Designing a nanobody against a Vibrio heme-binding protein

How can a binder grip a surface where greasy side chains sit among charges, amides and exposed backbone? It must cover the nonpolar parts while giving any polar group it buries a partner in place of water. That is the problem on the substrate-binding protein of a Vibrio heme/hemin ABC transporter.

Target sequence: ARKAQAESLKQDVQAQVQALNANQPNQAKKKKVLFLLIHEGRPANVAGSQTTPDAIIQLAGGQNPAATQLSSYKPLSTEAMVEMQPDVILVSGRSYETLGGADAILKAMPLLAATPAGKNKDIITIDGHALVGGLGLKSLAEAKRLNALLYP

Starting nanobody: QVQLVESGGGLVQAGGSLRLSCAASGSFFIILQMGWYRQAPGKQRELVAVIRLNGGTKYADSVEGRSTISSDNAKNTVYLQLSSLKPEDTAVYYCNANLLPLESGTLSEGYWGQGTQVTVSS

Structure prediction before any mutation:
């Protein structure tokens, strides 16, 4: 019984990943996505490789430009963020509300107006519960939601 | 438990080619990134190439232009094709993976293979 239940879950997860892969564009049109931890009075951190936001971005069919250079959460200057040219910026829903929404975030980091994310105000929230504890099923569910937002 | 098993190493003459393979097996996981590192005697382990789930790749300067990393997601396997091999490529090559384990939530780069020896003779 334990083996059969485990195999069924594995097959379900594999099917969901395959469905996500089928609902994304070719490599050249994939969206560049950064996840930021933004705190008032402190430098922003970006999620590099080996982070849950990076896993969500990958599963959603996005490209995380921070993951090629950085692992874990690292401070990243606004200038470096602009150089990466993100199409979308992700933040937690709690941070989004605490900071006052997209306009407030862009006002605090005005150089981002030189990126597609800033120009289009493409600041998207991720459910903080999907970021906790490394539980892949919540992360997978959030990746499905993000995929639909990136590629409507 | 997740295990990474390398194969394809061996002795090859300078100018030759090798294809290394690394298969991931074990409990439930999603492969987010896999790659190859190498360590020559007396030197620190260094990146050779990585490939991410989204298809993005990165190569060390020392192998760019003469290496190709690819993946077969159905087999949970990553390949490194090395060509125009030089004696300086002699090292133990290690597979590394960033996995999202579905039974246990640790996102860690701590999944490493045992290594496969590549020896390039002149």
């Amino acid at each position: 019984a334990r083996k059969a239940q485990a195999e069924s879950l594995k097959q379900d997860v594999q099917a969901q990943v395959q469905a996500l892969n089928a609902n994304q564009p070719n490599q050249a049109k994939k969206k560049k996505v950064l996840f930021l931890l933004i705190h008032e009075g402190r430098p922003a951190n970006v999620a590099g490789s080996q982070t849950t936001p990076d896993a969500i971005i990958q599963l959603a069919g996005g490209q995380n430009p921070a993951a090629t250079q950085l692992s874990s959460y690292k401070p990243l200057s606004t200038e470096a963020m602009v150089e990466m040219q993100p199409d979308v910026i992700l933040v937690s829903g709690r941070s989004y509300e605490t900071l006052g929404g997209a306009d407030a975030i862009l006002k605090a980091m005005p150089l981002l107006a030189a990126t597609p994310a800033g120009k289009n105000k493409d600041i998207i929230t991720i459910d903080g519960h999907a970021l906790v504890g490394g539980l892949g099923l919540k992360s997978l569910a959030e990746a499905k939601r993000l995929n639909a937002l990136l590629y409507p | 438990q997740v295990q990474l098993v390398e194969s394809g190493g061996g002795l090859v003459q300078a100018g030759g080619s090798l294809r290394l393979s690394c298969a991931a097996s074990g409990s439930f996981f999603i492969i987010l990134q896999m790659g190859w590192y190498r360590q020559a005697p007396g030197k620190q382990r260094e990146l050779v190439a990585v490939i991410r789930l989204n298809g993005g790749t990165k190569y060390a300067d020392s192998v760019e232009g003469r290496s190709t990393i690819s993946s077969d997601n159905a087999k949970n396997t990553v390949y490194l094709q090395l060509s125009s091999l030089k004696p300086e490529d002699t090292a133990v090559y290690y597979c590394n993976a960033n996995l999202l384990p579905l039974e246990s939530g640790t996102l860690s780069e701590g999944y490493w293979g045992q290594g496969t020896q590549v020896t390039v003779s002149s």

The structures, and every verdict on binding, are a computer model's judgement rather than measurements. Numbering runs sequentially along each chain, not by an antibody scheme. Each step mutates the baseline, the best nanobody so far, in one of its binding loops, CDR1 to CDR3.

Step 1. What happens when Leu32 to His is tried in CDR1?

Prediction: binding is greatly impaired. Leucine rests on target Ala55, its backbone hydrogen-bonded to target Gln58. With histidine, the model cannot place the nanobody reliably. A polar ring probably suits this small nonpolar patch poorly.

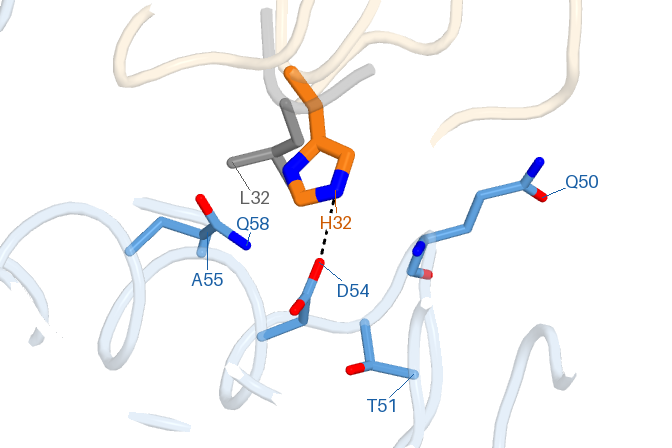
Leu32 to His near target Ala55 and Gln58, with the old side chain gray, the new one orange and target residues blue. Only one of the repeated predictions is pictured each time, with dashes for its possible hydrogen bonds; only those that persist from model to model count as bonds in the text.

Step 2. How does Ser104 to Ala in CDR3 fare?

Prediction: it impairs binding. Serine only grazes target Gly134, yet the alanine variant has no dependable binding position. So faint a contact does not explain the loss.

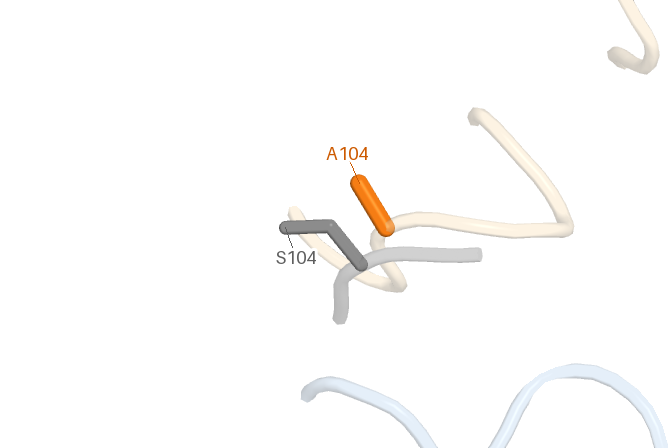
Ser104 to Ala, with no target residue close enough to draw.

Step 3. What does Phe28 to Ser do in CDR1?

Prediction: binding suffers badly. The ring lies against Ala6 and Lys10 of the target, and with serine the docking becomes uncertain. Serine is probably too small and polar to cover that surface.

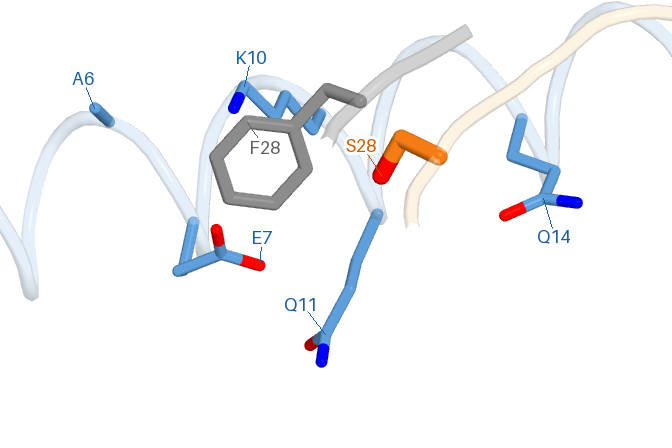
Phe28 to Ser near target Ala6, Lys10 and Gln14.

Step 4. What follows from Leu100 to Ile in CDR3?

Prediction: the swap impairs binding. Leucine sits against target Gly136, while isoleucine yields no trustworthy complex. Both are greasy and equal in size, so branching nearer the backbone may spoil the fit.

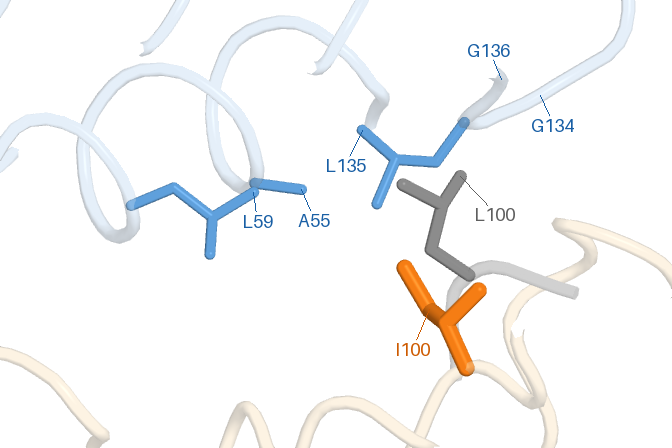
Leu100 to Ile near target Leu59, Leu135 and Gly136.

Step 5. And Leu107 to Pro, in the same loop?

Prediction: binding is impaired. Leucine covers target Thr51 and Thr52, and the proline variant cannot be placed with confidence. Proline has less reach and restricts the backbone, and either could matter.

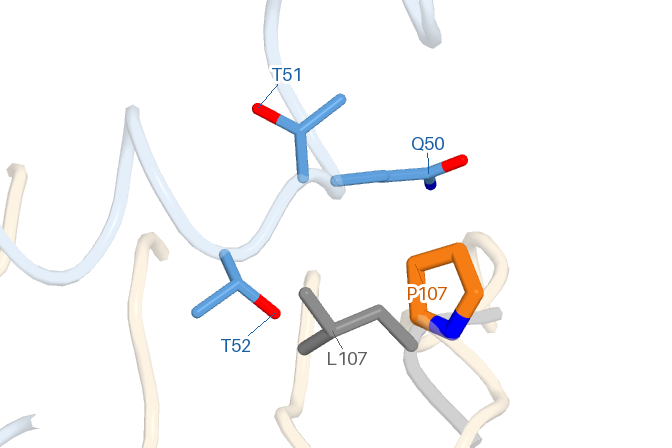
Leu107 to Pro near target Gln50, Thr51 and Thr52.

Step 6. How does Asn54 to Arg play out in CDR2?

Prediction: this impairs binding. Asparagine hydrogen-bonds through its backbone to target Gln27 and Lys30, and through its side chain to the backbone of target Gly62. Arginine leaves the arrangement unresolved, perhaps because it brings bulk and positive charge close to that lysine.

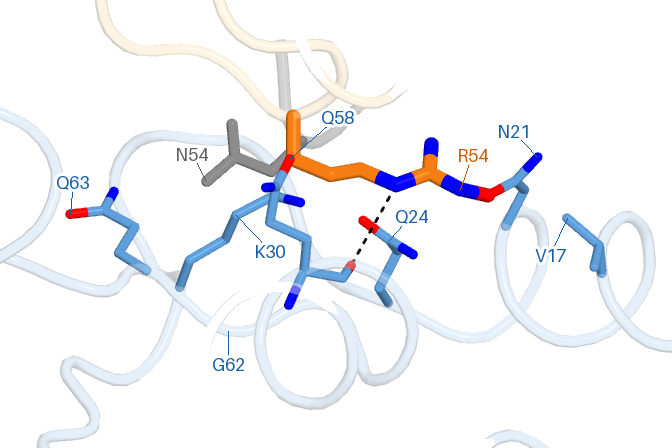
Asn54 to Arg near target Lys30, Gln58 and Gly62.

Step 7. What is the effect of Arg52 to Asp in CDR2?

Prediction: a severe impairment of binding. Arginine forms a salt bridge, a pairing of opposite charges, with target Asp54 and leans on target Gln58. Aspartate gives no reliable complex, plausibly because attraction turns into repulsion.

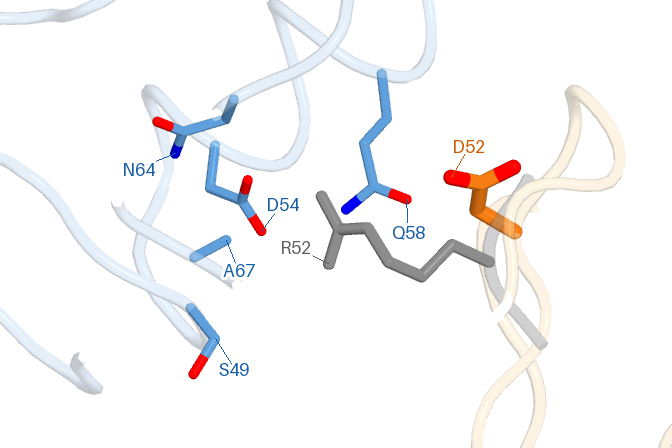
Arg52 to Asp near target Asp54 and Gln58.

Step 8. What about Asn54 to Gln in CDR2?

Prediction: binding improves greatly, and this becomes the baseline. Glutamine gives up the hydrogen bond to target Gly62, but its side chain bonds to target Gln24, Lys30 and the backbone of Gln58. Its own backbone bonds to target Gln27, Gln58 and Gln63, and it nestles against the Gly61 to Gln63 loop. One extra carbon seems to bring the amide within reach of more partners. Elsewhere, nanobody Gly105 gains a backbone-to-backbone bond with target Leu135, while a few packing contacts are traded.

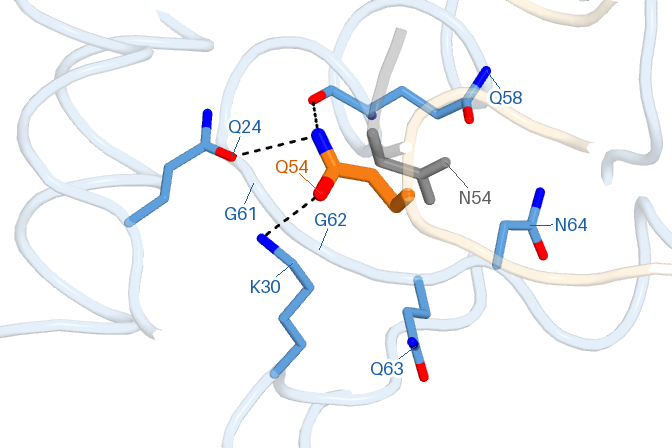
Asn54 to Gln near target Gln24, Lys30, Gln58 and Gln63.

Step 9. What comes of Asn98 to His in CDR3?

Prediction: it improves binding, and the baseline now carries it alongside Gln54. Both residues lie against target Gln50. The ring may cover that side chain better, though the unchanged contact does not establish why.

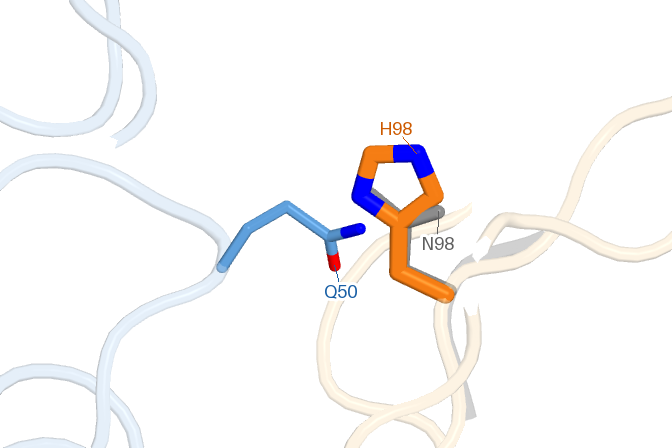
Asn98 to His beside target Gln50.

Step 10. How is binding affected by Leu102 to Asp in CDR3?

Prediction: it is essentially unchanged, so the baseline keeps leucine. Contact with target Val13 gives way to a salt bridge with target Lys10. Nanobody Phe29 takes over both target residues from Phe28, and nanobody Ile30 leaves target Leu59. Gains and losses appear to cancel.

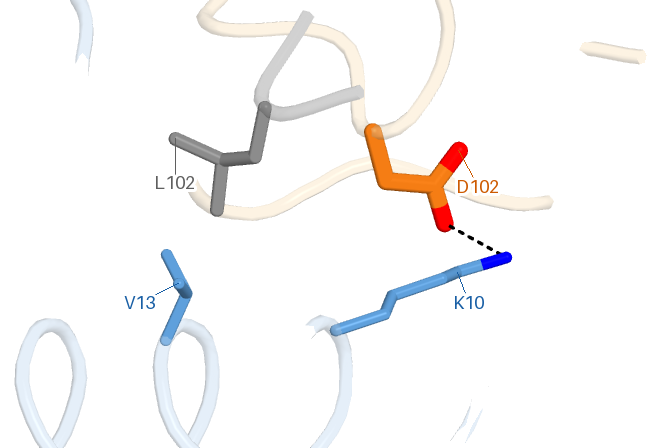
Leu102 to Asp near target Lys10 and Val13.

Step 11. What does Lys58 to Ser in CDR2 bring?

Prediction: impaired binding. Lysine lies along target Gln69, whereas serine just brushes target Thr68, suggesting that reach matters. Nanobody Gln54 also loses its backbone bond to target Gln58.

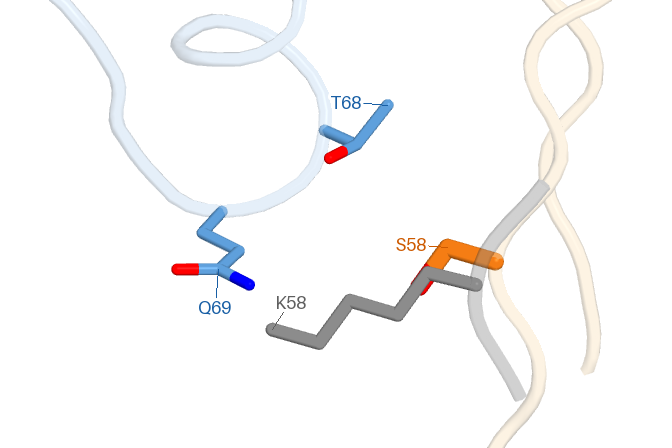
Lys58 to Ser near target Thr68 and Gln69.

Step 12. How does Glu103 to Tyr in CDR3 turn out?

Prediction: binding is sharply impaired. Tyrosine still touches target Lys10 but cannot replace glutamate's salt bridge to it, a likely cause of the drop. Nanobody Phe28 also slips off target Val13.

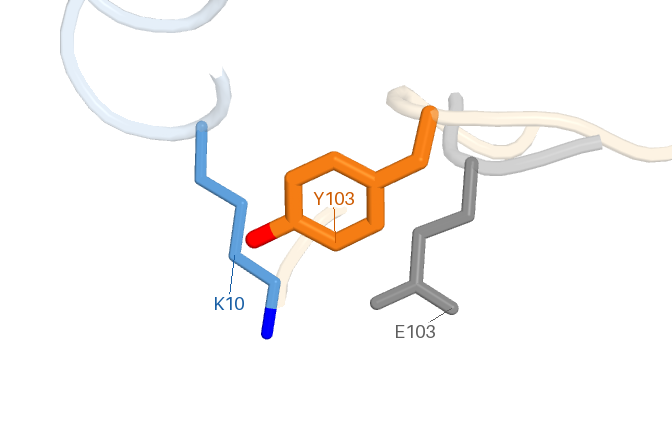
Glu103 to Tyr beside target Lys10.

Step 13. Back in CDR2, what of Lys58 to Tyr?

Prediction: the mutation impairs binding. Tyrosine keeps the contact with target Gln69, and nanobody Glu109 gains a backbone bond to target Gln50, so the contacts offer no clear cause. Taken with serine, this hints that lysine's charge or flexibility counts.

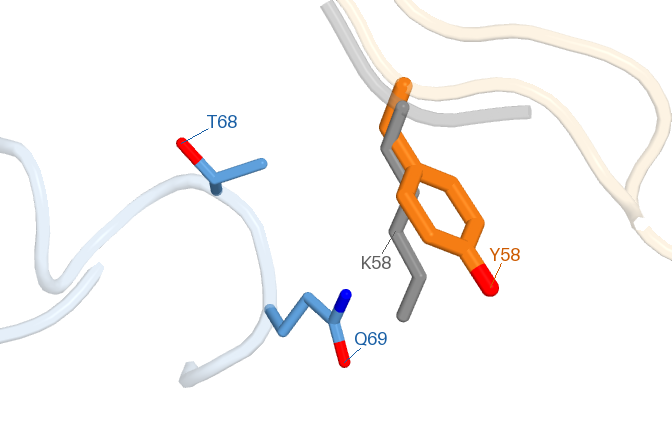
Lys58 to Tyr near target Thr68 and Gln69.

Step 14. What results from Arg52 to Tyr in CDR2?

Prediction: binding is heavily impaired. Here arginine pairs with target Asp54 and touches target Ala67, while tyrosine leaves no convincing docking. Since neutral and acidic replacements both do badly, the positive charge itself probably matters.

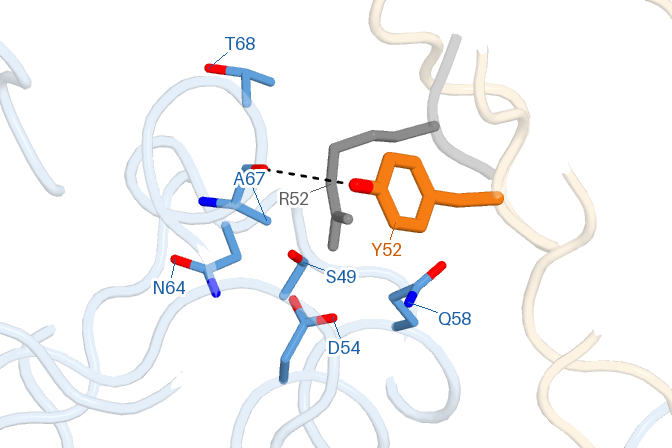
Arg52 to Tyr near target Asp54 and Ala67.

Step 15. Where does Leu100 to Lys in CDR3 lead?

Prediction: to greatly impaired binding. In this baseline, leucine contacts target Leu59 and Leu135. The lysine variant has no secure placement, perhaps because burying charge among leucines is costly. With the isoleucine result, this suggests that both shape and greasiness count.

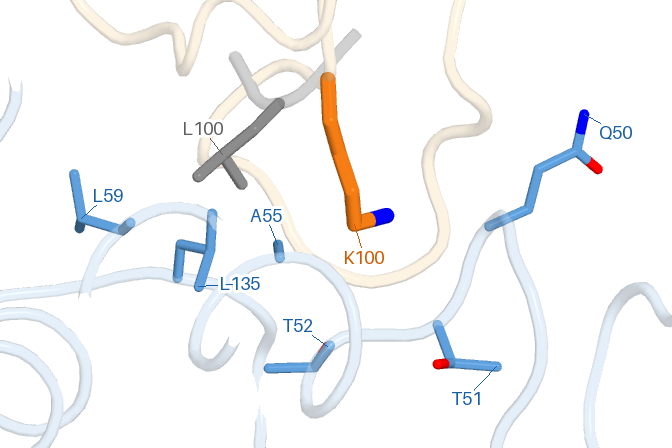
Leu100 to Lys near target Leu59 and Leu135.

Step 16. What happens with Gln54 to Ser in CDR2?

Prediction: it impairs binding substantially. Serine holds on to target Gln58 but loses target Gln27, Lys30 and the Gly61 to Gln63 loop. Nanobody Leu32 also loses its backbone bond to target Gln58. The site seems to want a neutral amide of glutamine's length, with serine and asparagine too short and arginine too long or too charged.

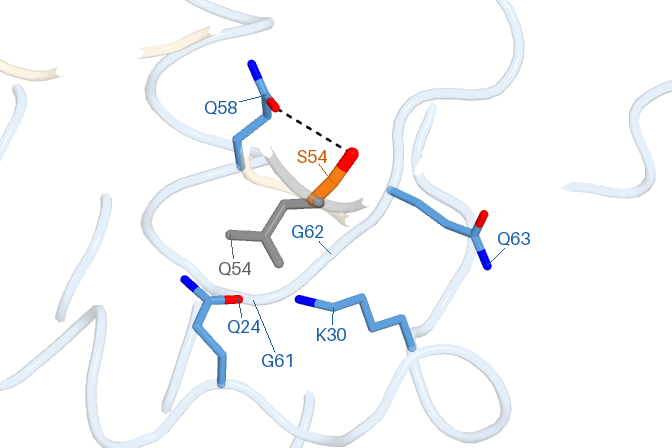
Gln54 to Ser near target Lys30, Gln58 and Gln63.

Step 17. How does Gly56 to Gln in CDR2 compare?

Prediction: binding improves, and the mutation joins the baseline. Glycine scarcely reaches target Thr68. Glutamine lies against target Gln63 and Thr68 and hydrogen-bonds to the backbone of target Asn64, while nanobody Lys58 gains a bond to the backbone of target Thr68. These additions apparently outweigh contacts shed by nanobody Gln54 and Leu100.

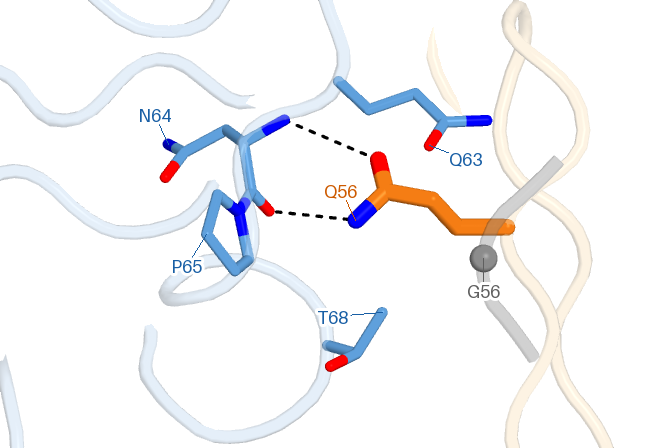
Gly56 to Gln near target Gln63, Asn64 and Thr68.

The best design overall combines Asn54 to Gln, Gly56 to Gln and Asn98 to His. It is confidently placed and predicted to bind far better than the starting nanobody.

Final nanobody: QVQLVESGGGLVQAGGSLRLSCAASGSFFIILQMGWYRQAPGKQRELVAVIRLQGQTKYADSVEGRSTISSDNAKNTVYLQLSSLKPEDTAVYYCNAHLLPLESGTLSEGYWGQGTQVTVSS

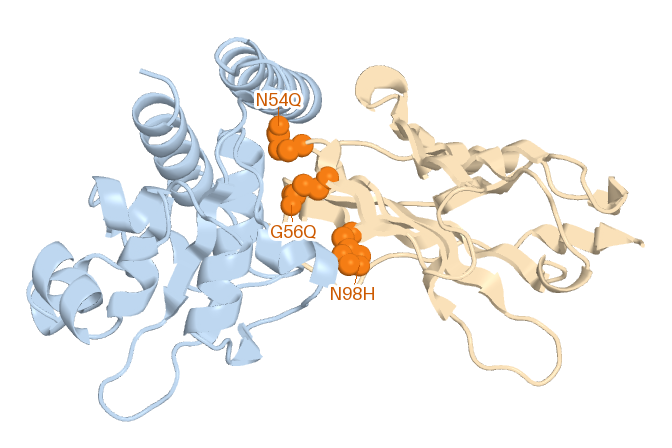
The final complex, with the target pale blue, the nanobody pale orange and the mutated side chains as orange spheres.

What does this target want from a binder? In CDR2, the predictions favor long polar side chains: Arg52 to pair with target Asp54, Gln54 and Gln56 to bond along the target's stretch from Gln58 to Asn64, and Lys58 near target Thr68. Elsewhere they favor nonpolar cover, with Phe28 on target Lys10 and Val13, Leu32 on target Ala55, Leu100 on target Leu135 and Leu107 on target Thr51. They also prefer His98 beside target Gln50 and an acidic Glu103 near target Lys10.

The predictions argue against removing the charges at nanobody positions 52, 58 and 103, putting serine or arginine at 54, or making 28, 32 or 100 polar. Proline at 107 and even the mild swaps to Ile100 and Ala104 are disfavored, whereas position 102 tolerates either leucine or aspartate.